The target was a DUF4176 domain-containing protein from Bacillota.

Target sequence: MDKYLPIGSVVLLKNGTKRVMIYGRKQIHIETGKEWDYLACLYPEGNINEEFMYLFNHDQIDKVYYLGYRDDEEVKFVEENLK

Starting nanobody, numbered sequentially along its chain: QVQLQESGGGLVQPGSSLRLSCAASGFTDGFHDMHWVRQAPGKGPEWVSIIDPNSSFINYATSVKGRFSISRDNPSKTLYLQMNSLRPEDSAVYYCARDRFDDGVGGLRPGGFEYRGQGTQVTVSS

All structures and binding outcomes described here were predicted by computation, not measured.

## Mutant 1: Gly107→Lys

I flagged Gly107→Lys as probably looser than the starting design, the initial reference. This CDR3 glycine had grazed target Leu13, Tyr54 and Leu55. The lysine settled against Leu13, but neighbouring binder Leu108 lost its packing with target Trp36 and Leu55 and its backbone hydrogen bond to Leu55. The added bulk seemed to displace the loop.

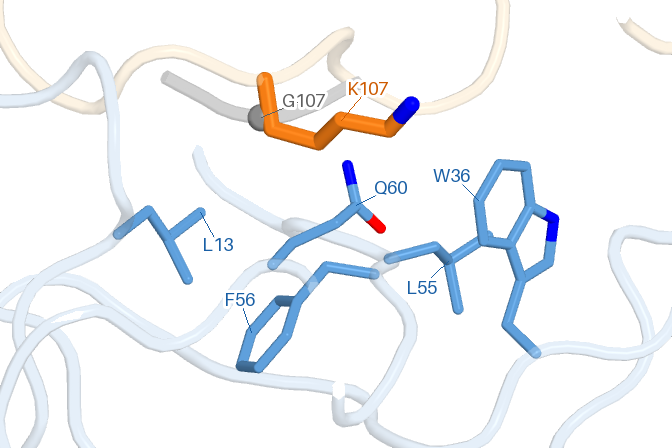
Gly107→Lys near target Leu13, Trp36 and Leu55, with the old residue gray, the new one orange and target residues blue. Only one of the repeated predictions is pictured each time, with dashes for its possible hydrogen bonds; the text goes by what most predictions agree on, which may be fewer bonds.

## Mutant 2: Gly106→Thr + Gly107→Lys

Gly106→Thr + Gly107→Lys in the binder was expected to lower affinity. Thr106 made only glancing contacts, Lys107 now lay against target Tyr54, and binder Val105 lost target Val20. Both mutants with Lys107 fell behind, suggesting that this stretch of CDR3 needed glycine's small size or flexibility.

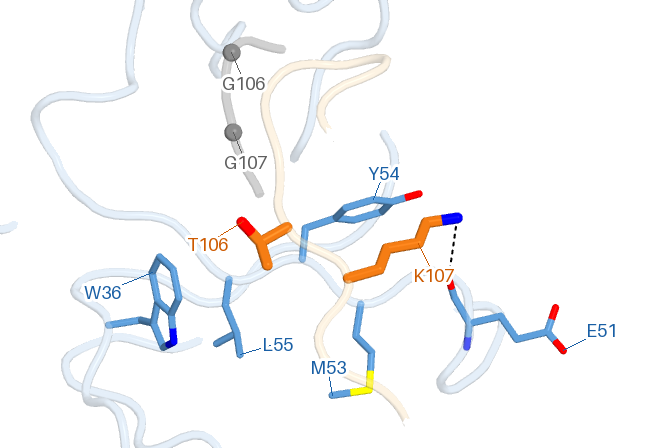
Gly106→Thr + Gly107→Lys near target Met53, Tyr54 and Leu55, with the old binder overlaid on the new pose.

## Mutant 3: Pro110→Ala + Glu114→Asp

Pro110→Ala + Glu114→Asp was predicted to weaken binding greatly. In CDR3, Pro110 had rested on target Met53 and Leu55, while Glu114 had no consistent partner on the target. The mutant could not be placed reliably, so contacts could not show which replacement was responsible.

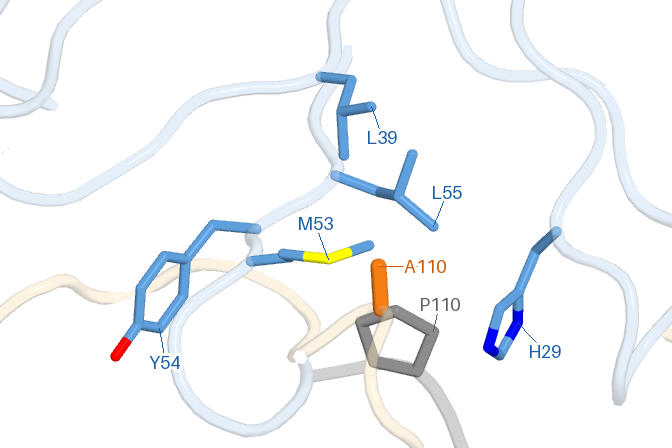
The site of Pro110→Ala, with target His29, Met53 and Leu55.

## Mutant 4: Asp102→Val

The Asp102→Val variant underperformed the reference in modelled binding. Valine kept this CDR3 position against target Tyr54 but could not replace the carboxylate's hydrogen bond to it. Binder Val105, Leu108 and Arg109 each lost some packing, although Arg109 gained some with target Glu51. The hydrogen bond may have helped position the whole loop.

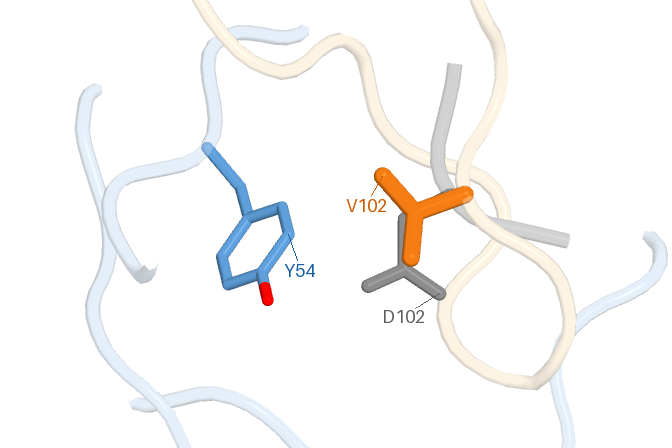
Asp102→Val beside target Tyr54.

## Mutant 5: Leu108→Trp + Phe113→Lys

My reading of the prediction was that Leu108→Trp + Phe113→Lys left binding about unchanged, so the reference stood. Like leucine, tryptophan lay against target Trp36 and Leu55 and kept the backbone bond to Leu55. Lys113 gave up phenylalanine's contact with target Glu31. Elsewhere in CDR3, Gly106 gained a hydrogen bond to target Gln60 and Val105 lost target Val20, perhaps an even trade.

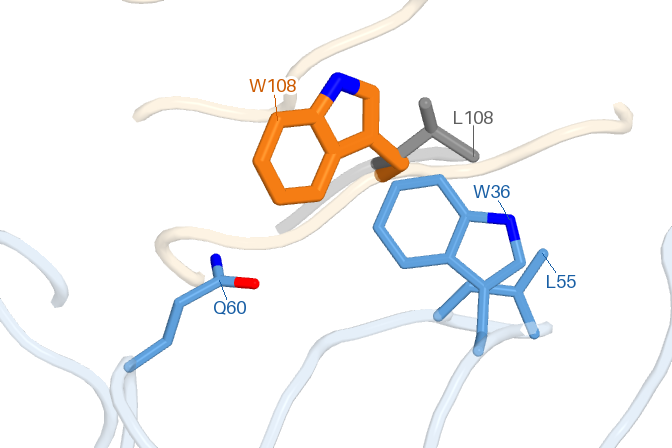
Leu108→Trp with target Trp36, Leu55 and Gln60.

## Mutant 6: Asp33→Glu + Asp103→Glu

I flagged Asp33→Glu + Asp103→Glu as probably tighter, and it became the reference. In CDR1, Glu33 kept the salt bridge to target Lys34 and, being a methylene longer, also reached target Trp36. Lys34 further gained packing from binder Ile50 and a salt bridge from binder Asp52. CDR3 position 103 still only skimmed target Asn15 and Gly16. The contacts pointed to Glu33, though it was never tested alone.

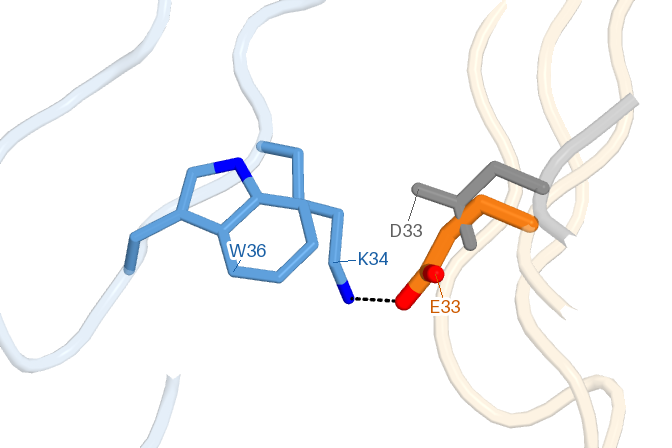
Asp33→Glu with target Lys34 and Trp36.

## Mutant 7: Gly111→Thr

Gly111→Thr in the binder was expected to raise affinity, and it was carried forward. The CDR3 glycine had brushed target His29, whereas threonine lightly touched target Glu50 and Glu51. Next door, the backbone of binder Pro110 gained a hydrogen bond to His29. A β-branched residue restricts the main chain, so I suspected that it steadied a useful loop conformation.

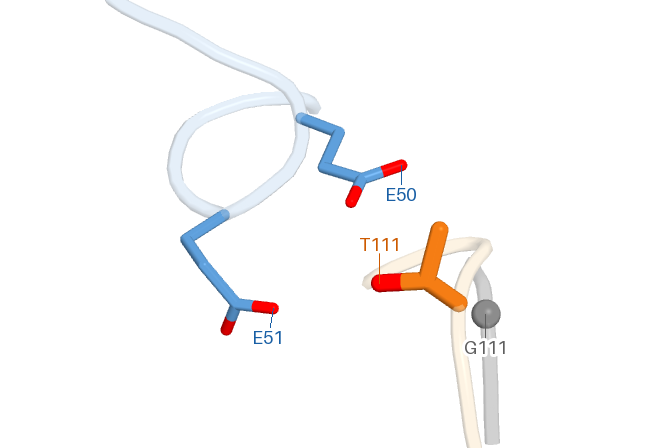
Gly111→Thr beside target Glu50 and Glu51.

## Mutant 8: Phe57→Leu

Phe57→Leu was predicted to weaken binding sharply. The CDR2 ring had covered target Gly33 and Lys34, while leucine reached only Lys34. Binder Asp52 lost its salt bridge, and binder Glu33 and Phe113 lost target Trp36 and Glu31, respectively. A flat ring probably fitted this strand better than a branched side chain did.

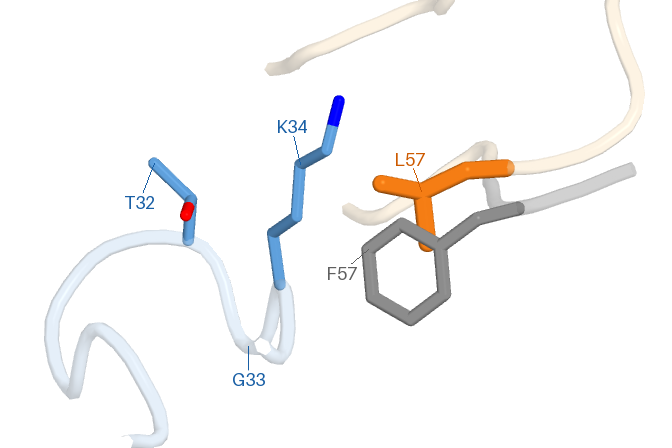
Phe57→Leu with target Thr32, Gly33 and Lys34.

## Mutant 9: Asp52→Tyr

The Asp52→Tyr variant's computed binding fell far below that of the reference. This CDR2 tyrosine leaned on target Lys34 and hydrogen-bonded to it, but aspartate's salt bridge was gone, and binder Glu33 lost target Trp36. A regained salt bridge from binder Arg109 to target Glu51 did not compensate. Lys34 apparently preferred a compact, charged partner here.

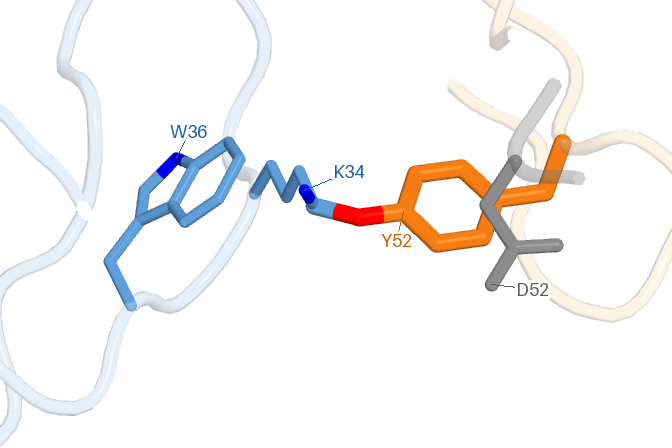
Asp52→Tyr with target Lys34 and Trp36.

## Mutant 10: Asp29→Phe + Pro110→Ala

My guess from the model was that Asp29→Phe + Pro110→Ala strengthened binding, and both replacements joined the reference. CDR1 position 29 had no lasting target contact before or after. Ala110 retained proline's contacts and added a backbone hydrogen bond with target Met53, plausibly through the amide hydrogen that proline lacks. Binder Thr111 also bonded to the backbone of target Glu50, although some packing around target Gly33 and Lys34 was lost.

Neither replacement was isolated. Still, Ala110 was evidently acceptable here, so the outcome of mutant 3 may have reflected Glu114→Asp or the earlier background.

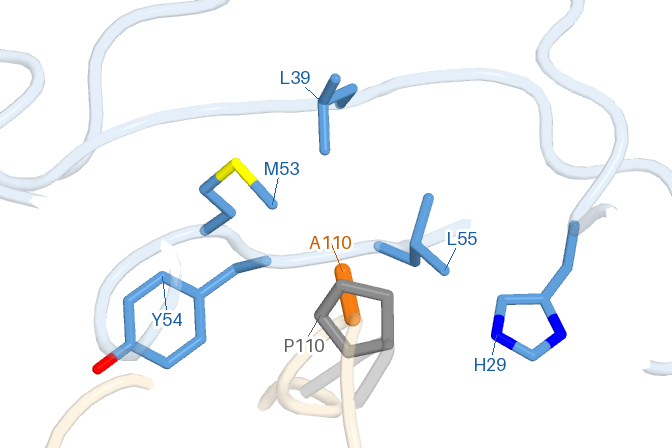
Pro110→Ala with target His29, Met53 and Leu55.

## Mutant 11: Leu108→Phe

I flagged Leu108→Phe as probably indistinguishable from the reference, and it was not kept. Phenylalanine preserved the packing against target Trp36 and the backbone bond with target Leu55, while binder Val105 lost target Val20. As with tryptophan, a larger side chain seemed to add little.

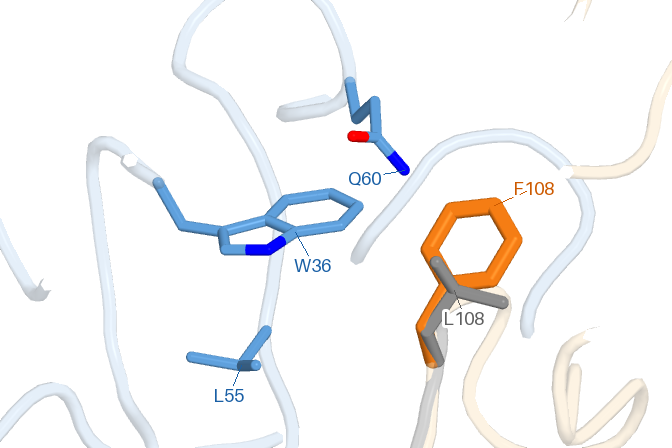
Leu108→Phe with target Trp36, Leu55 and Gln60.

## Mutant 12: Ile50→Val + Asn59→Leu

Ile50→Val + Asn59→Leu in the binder was expected to lower affinity substantially. Both CDR2 residues had held target Thr32, Ile50 by packing and Asn59 by a hydrogen bond to its backbone. The shorter valine fell out of contact, and leucine, whose side chain cannot hydrogen-bond, lay against target Lys34 instead. Loosening the hold on Thr32 was the likely cost, though I could not divide it between the replacements.

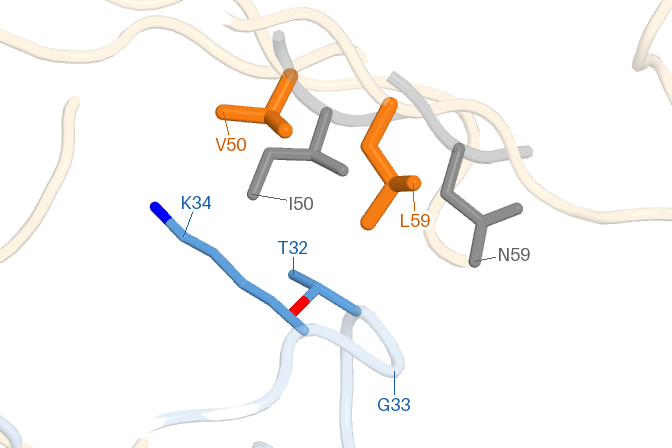
Ile50→Val + Asn59→Leu with target Thr32, Gly33 and Lys34.

## Mutant 13: Arg109→Lys

Arg109→Lys had no appreciable effect on predicted binding, and the reference kept arginine. Lysine maintained this CDR3 position's bond to the backbone of target Glu51 and its packing with target Tyr54. It added a salt bridge to Glu51 and a hydrogen bond to Tyr54, but such polar contacts may only have repaid the cost of shedding water.

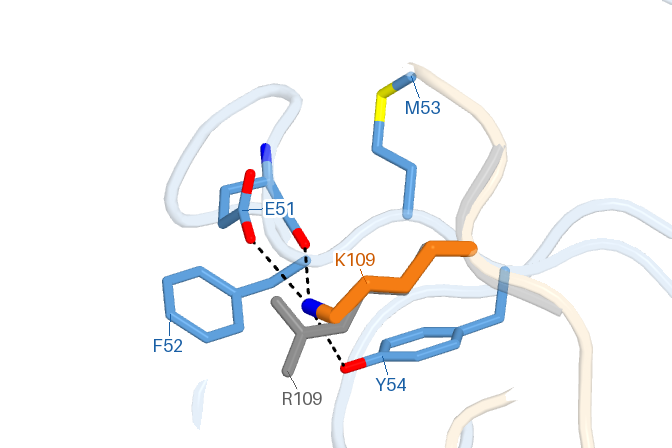
Arg109→Lys with target Glu51 and Tyr54.

## Mutant 14: Asn59→Gln + Arg109→Asn

The Asn59→Gln + Arg109→Asn variant underperformed the reference by a wide margin in modelled binding. Asn109 retained arginine's contacts with target Glu51 and Tyr54, whereas the longer Gln59 lost the hydrogen bond to target Thr32. That cast suspicion on position 59, although removing a positive charge near target Glu50 and Glu51 could also have mattered.

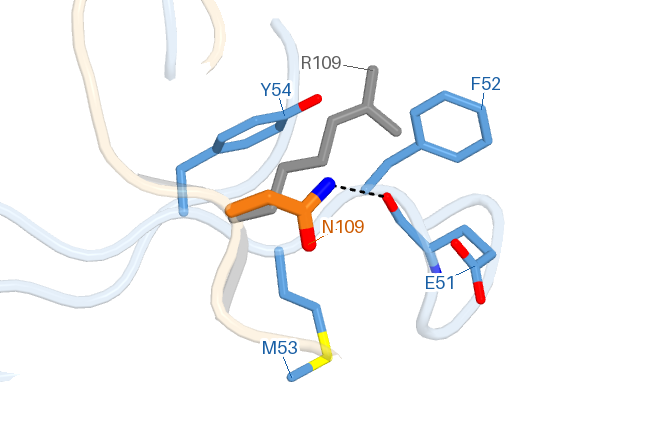
Arg109→Asn with target Glu51 and Tyr54.

## Mutant 15: Leu108→Asn + Phe113→Val

My reading of the model was that Leu108→Asn + Phe113→Val left binding much as it was, and neither was retained. Asn108 lost the packing against target Trp36 but kept the backbone bond with target Leu55. Val113 dropped a faint contact with target Glu31, and binder Phe57 regained target Gly33. Position 108 therefore seemed to contribute mostly through its main chain.

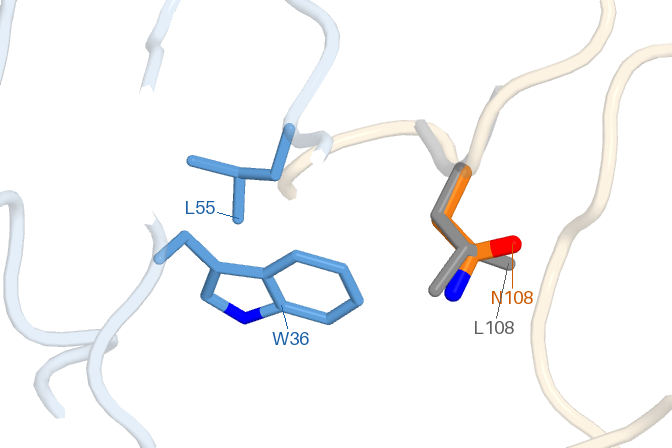
Leu108→Asn with target Trp36 and Leu55.

## Mutant 16: Ile50→Ser + Asp102→Ala

I flagged Ile50→Ser + Asp102→Ala as probably much looser than the reference. Serine no longer reached target Thr32, and alanine touched target Tyr54 without hydrogen-bonding to it. Binder Glu33, Phe57 and Asn59 also lost contacts with target Trp36, Lys34 and Thr32, respectively. New CDR3 contacts did not make up the difference, and either replacement could have contributed.

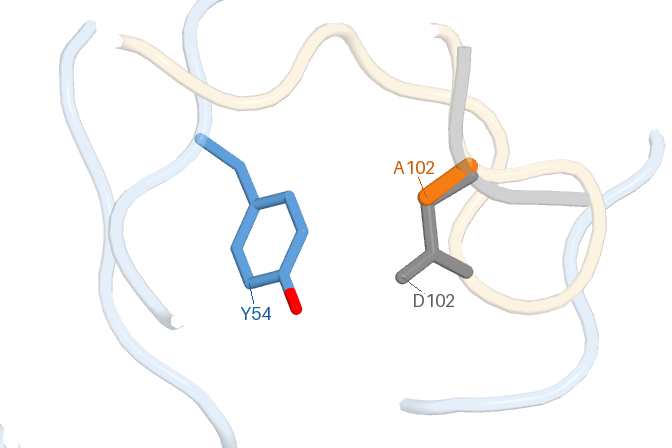
Asp102→Ala beside target Tyr54.

## Mutant 17: Phe57→Leu

Phe57→Leu, now in the binder carrying Phe29 and Ala110, was again expected to lower affinity greatly. Both side chains rested against target Lys34 and no other contact changed, so the contacts did not explain the drop. The same outcome on two backgrounds nevertheless argued for keeping the ring.

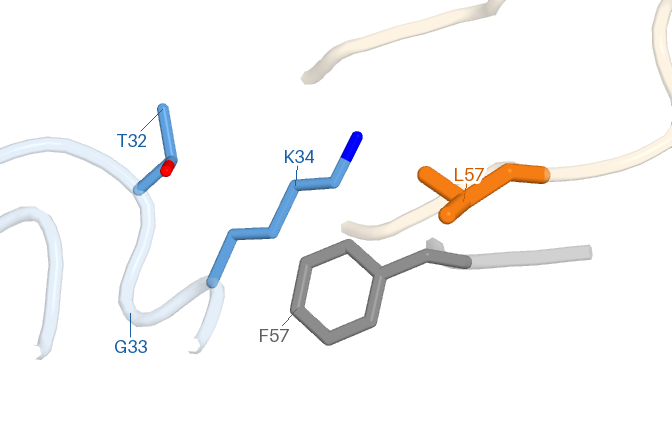
Phe57→Leu beside target Thr32, Gly33 and Lys34.

## The best design and the target's preferences

Mutant 10 ranked best overall, with predicted binding far better than that of the start. It carried Asp29→Phe + Asp33→Glu + Asp103→Glu + Pro110→Ala + Gly111→Thr, and its interface was modelled with confidence.

Final sequence: QVQLQESGGGLVQPGSSLRLSCAASGFTFGFHEMHWVRQAPGKGPEWVSIIDPNSSFINYATSVKGRFSISRDNPSKTLYLQMNSLRPEDSAVYYCARDRFDEGVGGLRATGFEYRGQGTQVTVSS

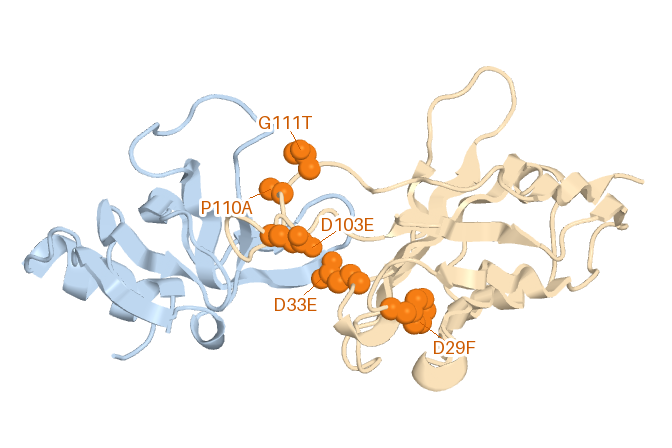
The whole final complex, with the target pale blue, the binder pale orange and side chains that differ from the start as orange spheres.

Around target Thr32 to Trp36, the predictions favored closely fitted side chains. Acidic binder residues at 33 and 52 paired with target Lys34, with glutamate at 33 long enough to reach Trp36, and an aromatic ring at 57 covered the same lysine. Binder Ile50 and Asn59 held target Thr32, alongside framework Trp47, which was never varied.

Along target Glu50 to Leu55, they favored a CDR3 rich in hydrogen bonds, many involving the main chain: aspartate at 102 for target Tyr54, glycine at 107, alanine at 110 and threonine at 111. Binder positions 108 and 113 tolerated varied side chains, and 109 accepted either arginine or lysine. The predictions disfavored lysine at 107, loss of the acid at 52 or 102, leucine at 57, and combinations that shortened Ile50 or replaced Asn59.